# Fitting a helical minibinder to a head decoration protein

How can a helical binder hold a surface where oily and charged groups sit side by side? The site on this target, a head decoration protein, was built from loops and strands that mixed leucine and isoleucine with lysine, arginine and glycine. A partner had to cover the nonpolar patches without leaving the neighboring charges and backbone groups short of polar company.

Target sequence: MSYAYEQAPARAGELGKGNLASAKTTAEKVTGKVKAGEFVALNPAGGVKALSAKTDVLAGVVLASRIRDEWPEGELVDVMHIGTGDAIWVNIAPEKTVSRGSKVFVLTTGGEGKTGAIQGETDANAIETGYTVIDVKGQLAMITKL

Starting binder, 87 residues: MLELLMKARAFRALVRQGKVSPKEKEALLAAFARQYVVDIQEWLRLWRELLAARRSGDGRRAAELEREIEEFDRQDDEFRAIYREVQ

Folding the sequences together gives this model.
Amino acid sequence: MSYAYEQAPARAGELGKGNLASAKTTAEKVTGKVKAGEFVALNPAGGVKALSAKTDVLAGVVLASRIRDEWPEGELVDVMHIGTGDAIWVNIAPEKTVSRGSKVFVLTTGGEGKTGAIQGETDANAIETGYTVIDVKGQLAMITKL
Amino acid sequence: MLELLMKARAFRALVRQGKVSPKEKEALLAAFARQYVVDIQEWLRLWRELLAARRSGDGRRAAELEREIEEFDRQDDEFRAIYREVQ
Repeated sequence: MSYAYEQAPARAGELGKGNLASAKTTAEKVTGKVKAGEFVALNPAGGVKALSAKTDVLAGVVLASRIRDEWPEGELVDVMHIGTGDAIWVNIAPEKTVSRGSKVFVLTTGGEGKTGAIQGETDANAIETGYTVIDVKGQLAMITKL
Repeated sequence: MLELLMKARAFRALVRQGKVSPKEKEALLAAFARQYVVDIQEWLRLWRELLAARRSGDGRRAAELEREIEEFDRQDDEFRAIYREVQ
């Protein structure tokens, strides 16, 4: 039948549930190259930065825009601050799997593709979050704060 | 969520027929957004109950909640697609 309301597969940094017209987002200058669906940290000097240490304070997830999925050093990115009931598609770390109900841990090292991505288990270099996986499609997970 | 989706389907039909003014569209989309917030509260409740059922080992209850969440998710997917199409 019609596919007008059957949408494309999940996309990193795309909103899943919660706010229809807006999410709790801010435009932040980024230190480091980042991609949609990655977690970023607060930068003590202002804005946000690519994750680098377990002691970083998570700021949120980089949103996808209509036309781009990555931003170089110094650009403005939209960062979603995940509140209760807000959901967003994020990257699952390579070779890791999660399932509906998994806890979310964010990798702070490993380079492009791993840093800022999630896994379902603790790690010496991962930040434990209060988020829950509510859906999985390929190497993407939709996460929320319950 | 089903009630909201049914209303959205009806509204989309009117929009496709050219029977909705810009002012009417804005008002109805705002009403949909308000009801959606309410429906999301039910989704949160279902998930919290699911995790609790899993922690207590209540497999039958967990399976029931999983089915309810899956149905909500299907309705939500379609509703959000309609919302995006008509705005």

All structures and binding effects described here were computed, and none is an experimental result.

The binder met the target with its second and third helices. Helix 2 laid Y36, I40, W43, L44, W47, R48 and L51 across a surface running from the target's L20 and K17 to its I134 and C-terminal L146. Helix 3 added salt bridges from D73 and D76 and gathered F79, R80 and Y83 around the target's L20. Each mutant was made from, and compared with, the template, meaning the most favorable design up to that point. Replacements always refer to the binder.

## 1. R84E

R84E left predicted binding essentially unchanged. Neither the arginine nor the glutamate at this helix 3 position kept up a contact with the target, which probably explains why even a charge reversal mattered so little. The starting design remained the template.

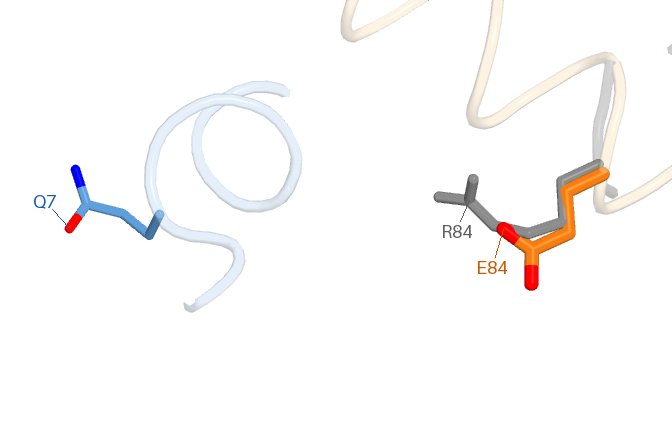
R84E is shown near the target's Q7, with the old side chain in gray, the new one in orange and target residues in blue, as in all the close-ups. In every panel, a dashed line is a polar contact in that particular model; the discussion ignores those that don't recur across predictions.

## 2. L51I

L51I was predicted to destabilize the complex severely. The helix 2 leucine had rested against the target's L146, whereas the mutant could not be placed reliably on the target. Isoleucine has the same volume but branches closer to the backbone, so shape may have mattered here as well as hydrophobicity. L51 stayed.

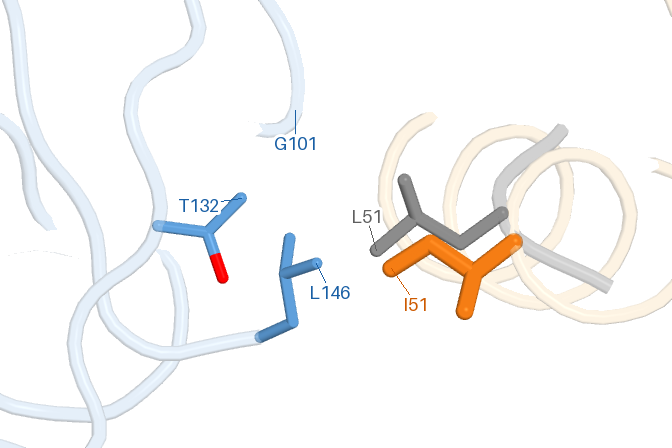
L51I is shown with the target's G101, T132 and L146.

## 3. A33M

The A33M mutant was a far poorer predicted binder and was discarded. A33, in helix 2, had only grazed the target's L20, and with methionine no dependable binding geometry emerged. The longer side chain may have crowded its neighbors, although so faint an original contact does little to explain the loss.

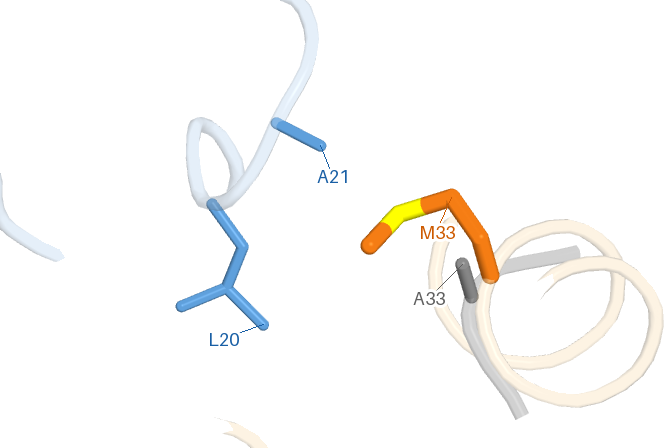
A33M appears beside the target's L20 and A21.

## 4. R16I, Y36R, L51Y and D73Y

Together, R16I, Y36R, L51Y and D73Y were predicted to destabilize the complex greatly, leaving its arrangement uncertain. R16, in helix 1, had made no lasting target contact. Y36 had covered the target's G18 and L20, L51 had touched its L146, and D73 had formed salt bridges with its K17 and R100. The mutant thus put a charge at a nonpolar contact, enlarged a leucine and removed an acid from between two bases. Any of these could have hurt, and none was kept.

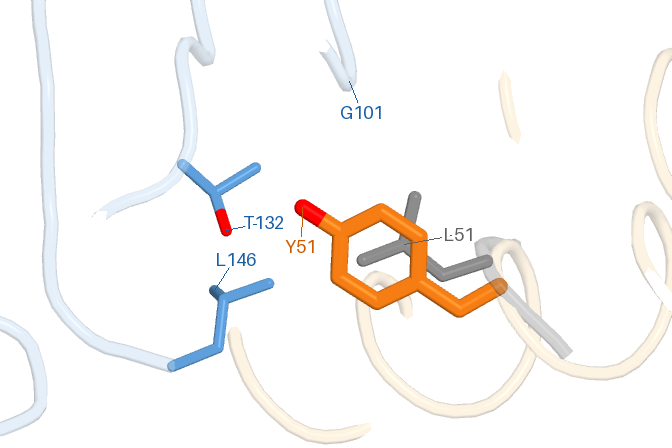
L51Y is shown with the target's G101, T132 and L146, with the mutant laid onto the template's pose.

## 5. L51T, I69L, E78R and Y83L

Combining L51T, I69L, E78R and Y83L gave a much poorer predicted binder, with no trustworthy placement. In the template, L51 had met the target's L146, I69 had brushed R100, E78 had leaned on Y5, and Y83 had lain against L20. Threonine and leucine offered less surface than the leucine and tyrosine they replaced, which may have thinned the packing at both ends of the site. The four effects could not be separated, and the template stood.

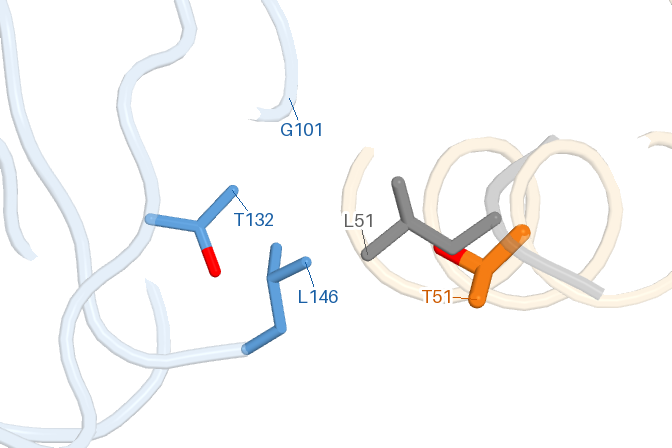
L51T is drawn near the target's G101, T132 and L146, with the mutant superimposed on the template's pose.

## 6. R48M, R54D, Y83V and E85I

The set R48M, R54D, Y83V and E85I was also predicted to destabilize the complex sharply, and it was dropped. R48 had touched the target's L146, Y83 had touched its L20, and E85 had no regular partner. R54 had hydrogen-bonded to the backbone of the target's R100. Aspartate is short and cannot donate hydrogen bonds as arginine does, while valine has little of tyrosine's reach. Both were plausible causes, but the mutant's position was too uncertain to tell.

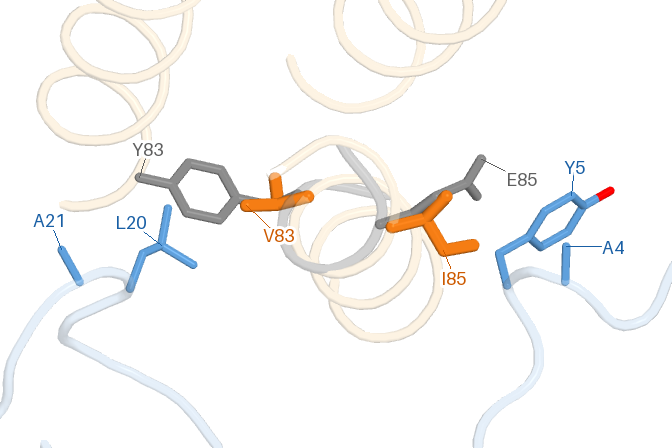
Y83V and E85I are shown with the target's A4, Y5, L20 and A21, with the mutant laid onto the template's pose.

## 7. R80K

R80K made the design a far poorer predicted binder, without a well-defined complex. In helix 3, R80 had hydrogen-bonded to the backbone of the target's G16 while lying against L20. Lysine preserves the charge but lacks the broad, flat guanidinium group, so charge alone was apparently not enough. The arginine was retained.

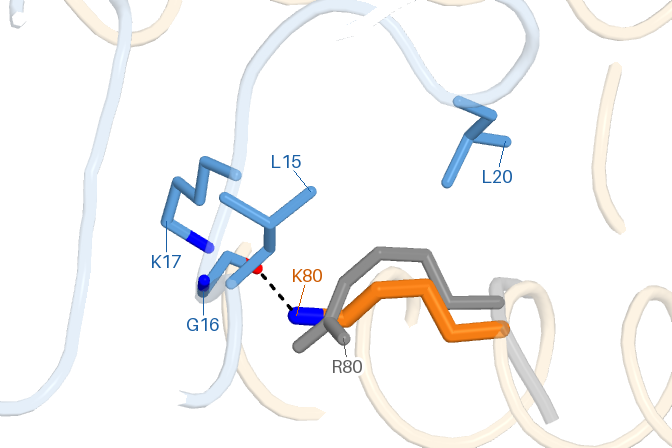
R80K is shown among the target's L15, G16, K17 and L20.

## 8. E78P

With E78P, the complex was predicted to be strongly destabilized. The glutamate had rested on the target's Y5, and the proline mutant found no convincing fit. Proline lacks the amide hydrogen that a helix needs, so it may have distorted helix 3 just ahead of F79, R80 and Y83. It was not carried forward.

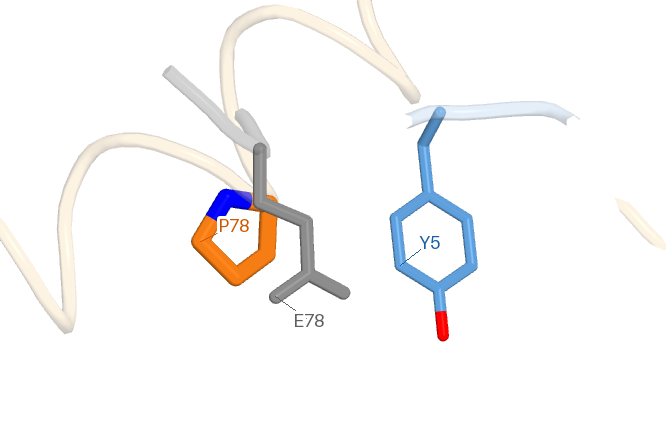
E78P appears next to the target's Y5, with the mutant overlaid on the template's pose.

## 9. L44V

L44V was predicted to stabilize the complex, and this mutant became the template. The helix 2 leucine had contacted the target's T84, G85 and L146. Valine kept T84 and L146 but withdrew from G85, which the binder's I40 now reached. Meanwhile, L51 lost its contact with the target's L146 in this model. The smaller side chain may have let helix 2 settle more comfortably against the T84–G85 loop, a reminder that more bulk does not always mean better packing.

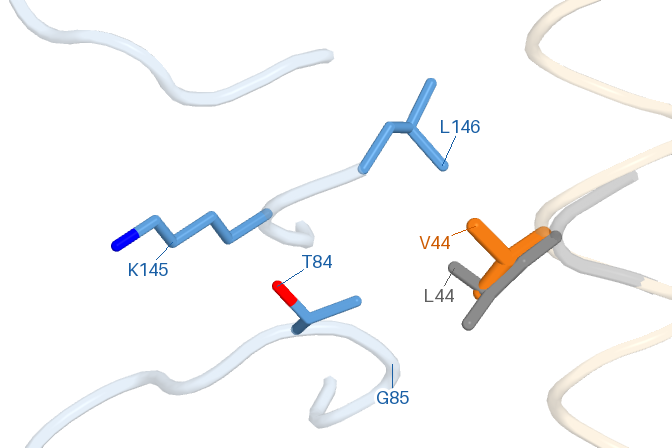
L44V is shown with the target's T84, G85, K145 and L146.

## 10. W47I

W47I yielded a much poorer predicted binder and was set aside. From helix 2, the tryptophan had spanned the target's R100, I134 and L146, but the isoleucine mutant had no reliable docking position. An indole ring can lie against both an arginine and aliphatic side chains. Isoleucine, though hydrophobic, was probably too small to bridge them.

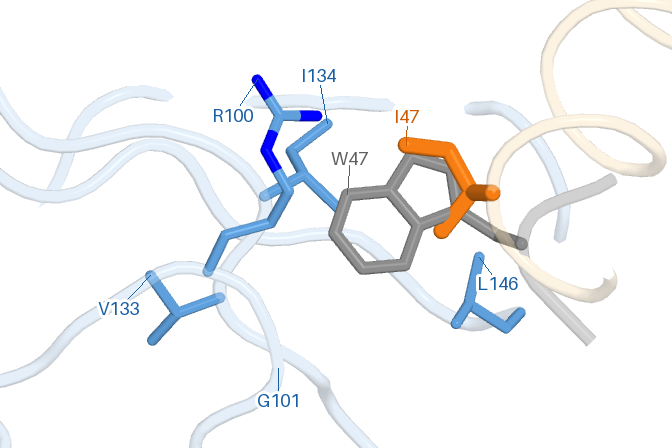
W47I is drawn with the target's R100, G101, V133, I134 and L146.

## 11. R80K with V44 present

On the V44 template, R80K was predicted to destabilize the complex, though less drastically than before. Here R80 had only skimmed the target's G16, K17 and L20, and the lysine settled against L20. These contacts did not explain the loss. Still, arginine was preferred in both backgrounds, and it stayed.

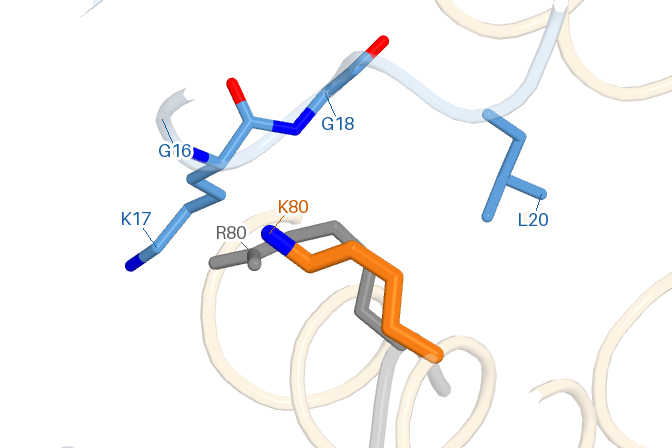
R80K is shown alongside the target's G16, K17, G18 and L20.

## 12. W43Q, R48W, R54Q and Y83W

The mutant carrying W43Q, R48W, R54Q and Y83W was a far poorer predicted binder whose placement remained unresolved. W43 had covered the target's K17, I134 and T144. In this template, R48 had both touched L146 and hydrogen-bonded to its backbone, while R54 bonded to the backbone of R100 and Y83 met L20. Glutamine removed a large aromatic surface at position 43, and tryptophans elsewhere evidently did not compensate. No single replacement could be blamed, and all were rejected.

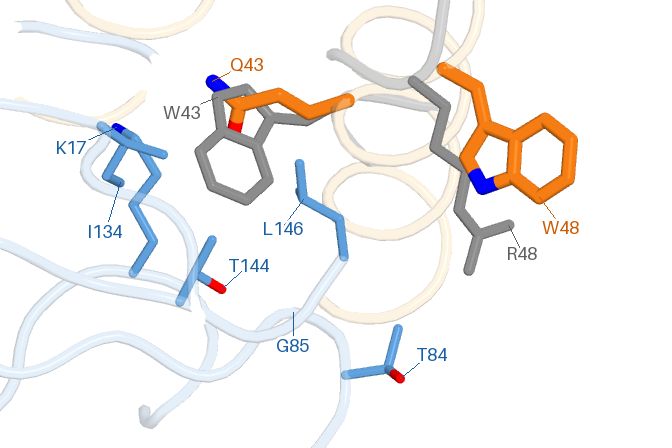
R48W and W43Q are shown with the target's K17, T84, G85, I134, T144 and L146, with the mutant laid onto the template's pose.

## 13. Q35E, I40N, D73E and D76E

Q35E, I40N, D73E and D76E together were predicted to stabilize the complex, and all four entered the template. Position 35 stayed clear of the target before and after. In helix 2, I40 had simply lain against the target's K17 and G85. Asparagine remained against K17 and also hydrogen-bonded to it and to the backbone of G85.

In helix 3, D73 and D76 had both paired with the target's K17 in the V44 template. With the longer glutamates, E73 paired with R100 while E76 stayed with K17. The binder's unchanged D77 also gained a hydrogen bond to the target's Q7. Better matching of polar groups probably underlay the gain, but no replacement was tested alone, so the credit belonged to the set.

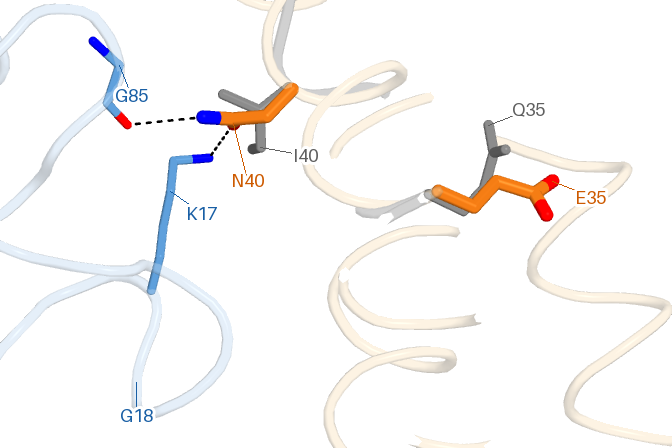
I40N and Q35E are shown with the target's K17, G18 and G85.

## 14. W47R

W47R was predicted to destabilize the new template's complex heavily. The tryptophan's contacts with the target's R100, I134 and L146 gave way to an ill-defined arrangement. Arginine would bring a positive charge close to R100 and cover the nonpolar residues poorly. As with isoleucine, loss of the broad ring was a likely cause, and W47 was kept.

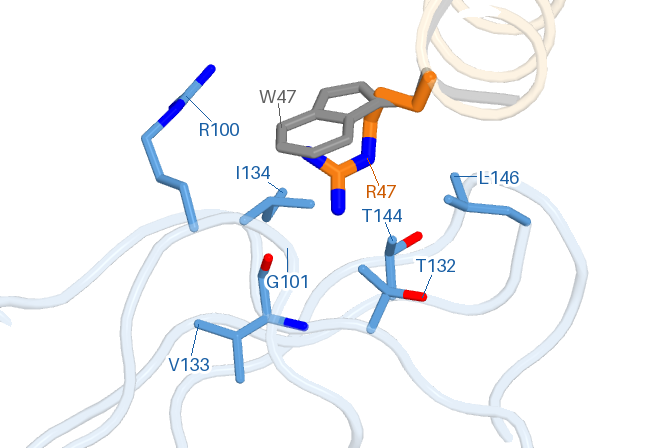
W47R is drawn with the target's R100, G101, T132, V133, I134, T144 and L146, with the mutant superimposed on the template's pose.

## 15. W47R, E76D, R80H and Y83F

Introducing W47R, E76D, R80H and Y83F produced a much poorer predicted binder, which docked differently. R47 left the tryptophan's patch on the target, touching V57 and hydrogen-bonding to the backbone of L58 instead. D76 lost the salt bridge that E76 had made to K17. Where R80 had lain against K17 and L20, H80 met L20, K24, G83 and T84 and hydrogen-bonded to K24. F83 kept the tyrosine's contact with L20 and added N19.

New contacts in a shifted complex were therefore no sign of improvement. W47R had been damaging by itself and may have been enough to account for the result. The template did not change.

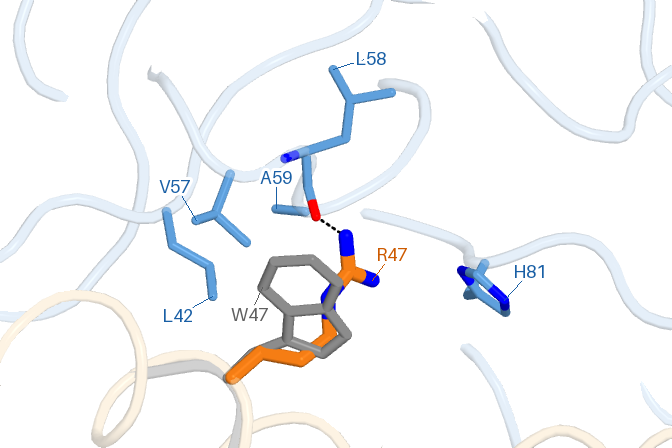
W47R is shown with the target's L42, V57, L58, A59 and H81, with the old binder laid onto the new pose.

## 16. R48I

R48I left the design a far poorer predicted binder, with no credible placement, and was not adopted. The helix 2 arginine had lain against the target's L146. That contact might seem to invite isoleucine, but L146 also carries the chain's terminal carboxylate, and R48 had hydrogen-bonded to its backbone in an earlier template. A long, positive side chain may suit this spot in a way that a short hydrocarbon cannot.

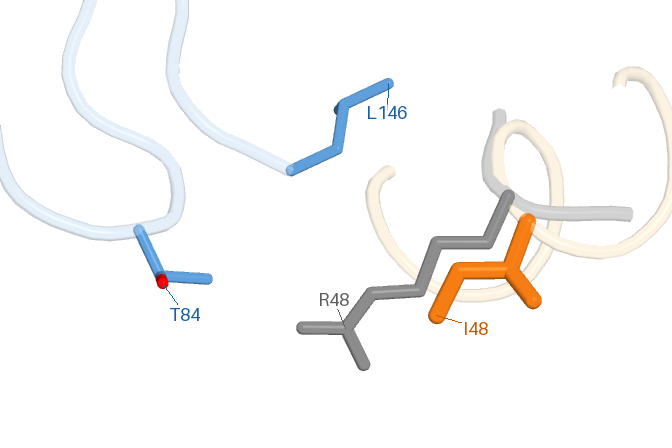
R48I appears with the target's T84 and L146, with the mutant overlaid on the template's pose.

## 17. W47I, R48L, E76D and F79Y

In combination, W47I, R48L, E76D and F79Y were predicted to destabilize the complex markedly, and its geometry was again uncertain. W47 had spanned the target's R100, I134 and L146, R48 had met L146, E76 had paired with K17, and F79 had rested on L20. W47I had already been costly alone, and R48L echoed the earlier loss of arginine at 48. The shorter acid and the added hydroxyl could not be judged separately. None was carried forward.

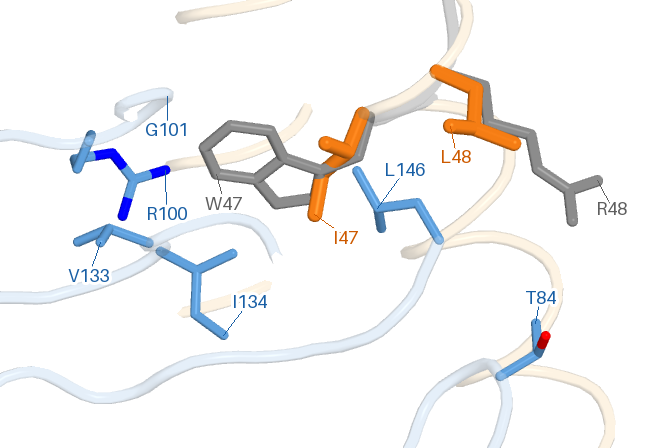
W47I and R48L are shown with the target's T84, R100, G101, V133, I134 and L146, with the mutant laid onto the template's pose.

## What this target wants from a binder

The best design was mutant 13, which carried Q35E, I40N, L44V, D73E and D76E. It was a far better predicted binder than the starting design, and its interface was modelled with confidence.

Final binder: MLELLMKARAFRALVRQGKVSPKEKEALLAAFAREYVVDNQEWVRLWRELLAARRSGDGRRAAELEREIEEFERQEDEFRAIYREVQ

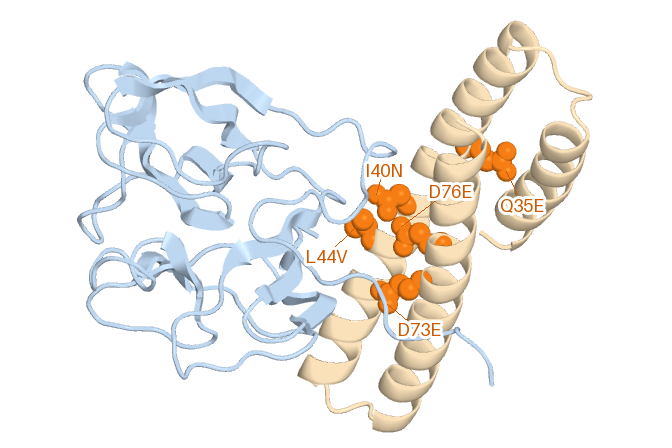
The whole final complex is shown with the target in pale blue, the binder in pale orange and the side chains that differ from the start as orange spheres.

The predictions favored a broad aromatic center on helix 2. The binder's W47 spanned the target's R100, I134 and L146, and W43, never replaced alone, covered K17, I134 and T144. Around the target's L146, they favored a compact valine at binder position 44, arginine at 48 and leucine at 51, whose contact was present again in the final model. The target's L20 was enclosed by the binder's Y36, F79, R80 and Y83, with arginine preferred over lysine at 80. The aromatics there were changed only in groups, so their individual importance remained uncertain.

For the polar part of the site, the predictions favored a combination of asparagine at binder position 40, bonding to the target's K17 and G85 backbone, and glutamates at 73 and 76, pairing with R100 and K17 respectively. The binder's R54 and D77 added hydrogen bonds to the target's R100 backbone and Q7.

The models argued against giving up the ring at binder position 47, putting isoleucine at 48 or 51, enlarging A33 to methionine, or placing proline within helix 3. Even conservative swaps could be costly in prediction, so each side chain's shape and reach deserved as much attention as its charge or hydrophobicity.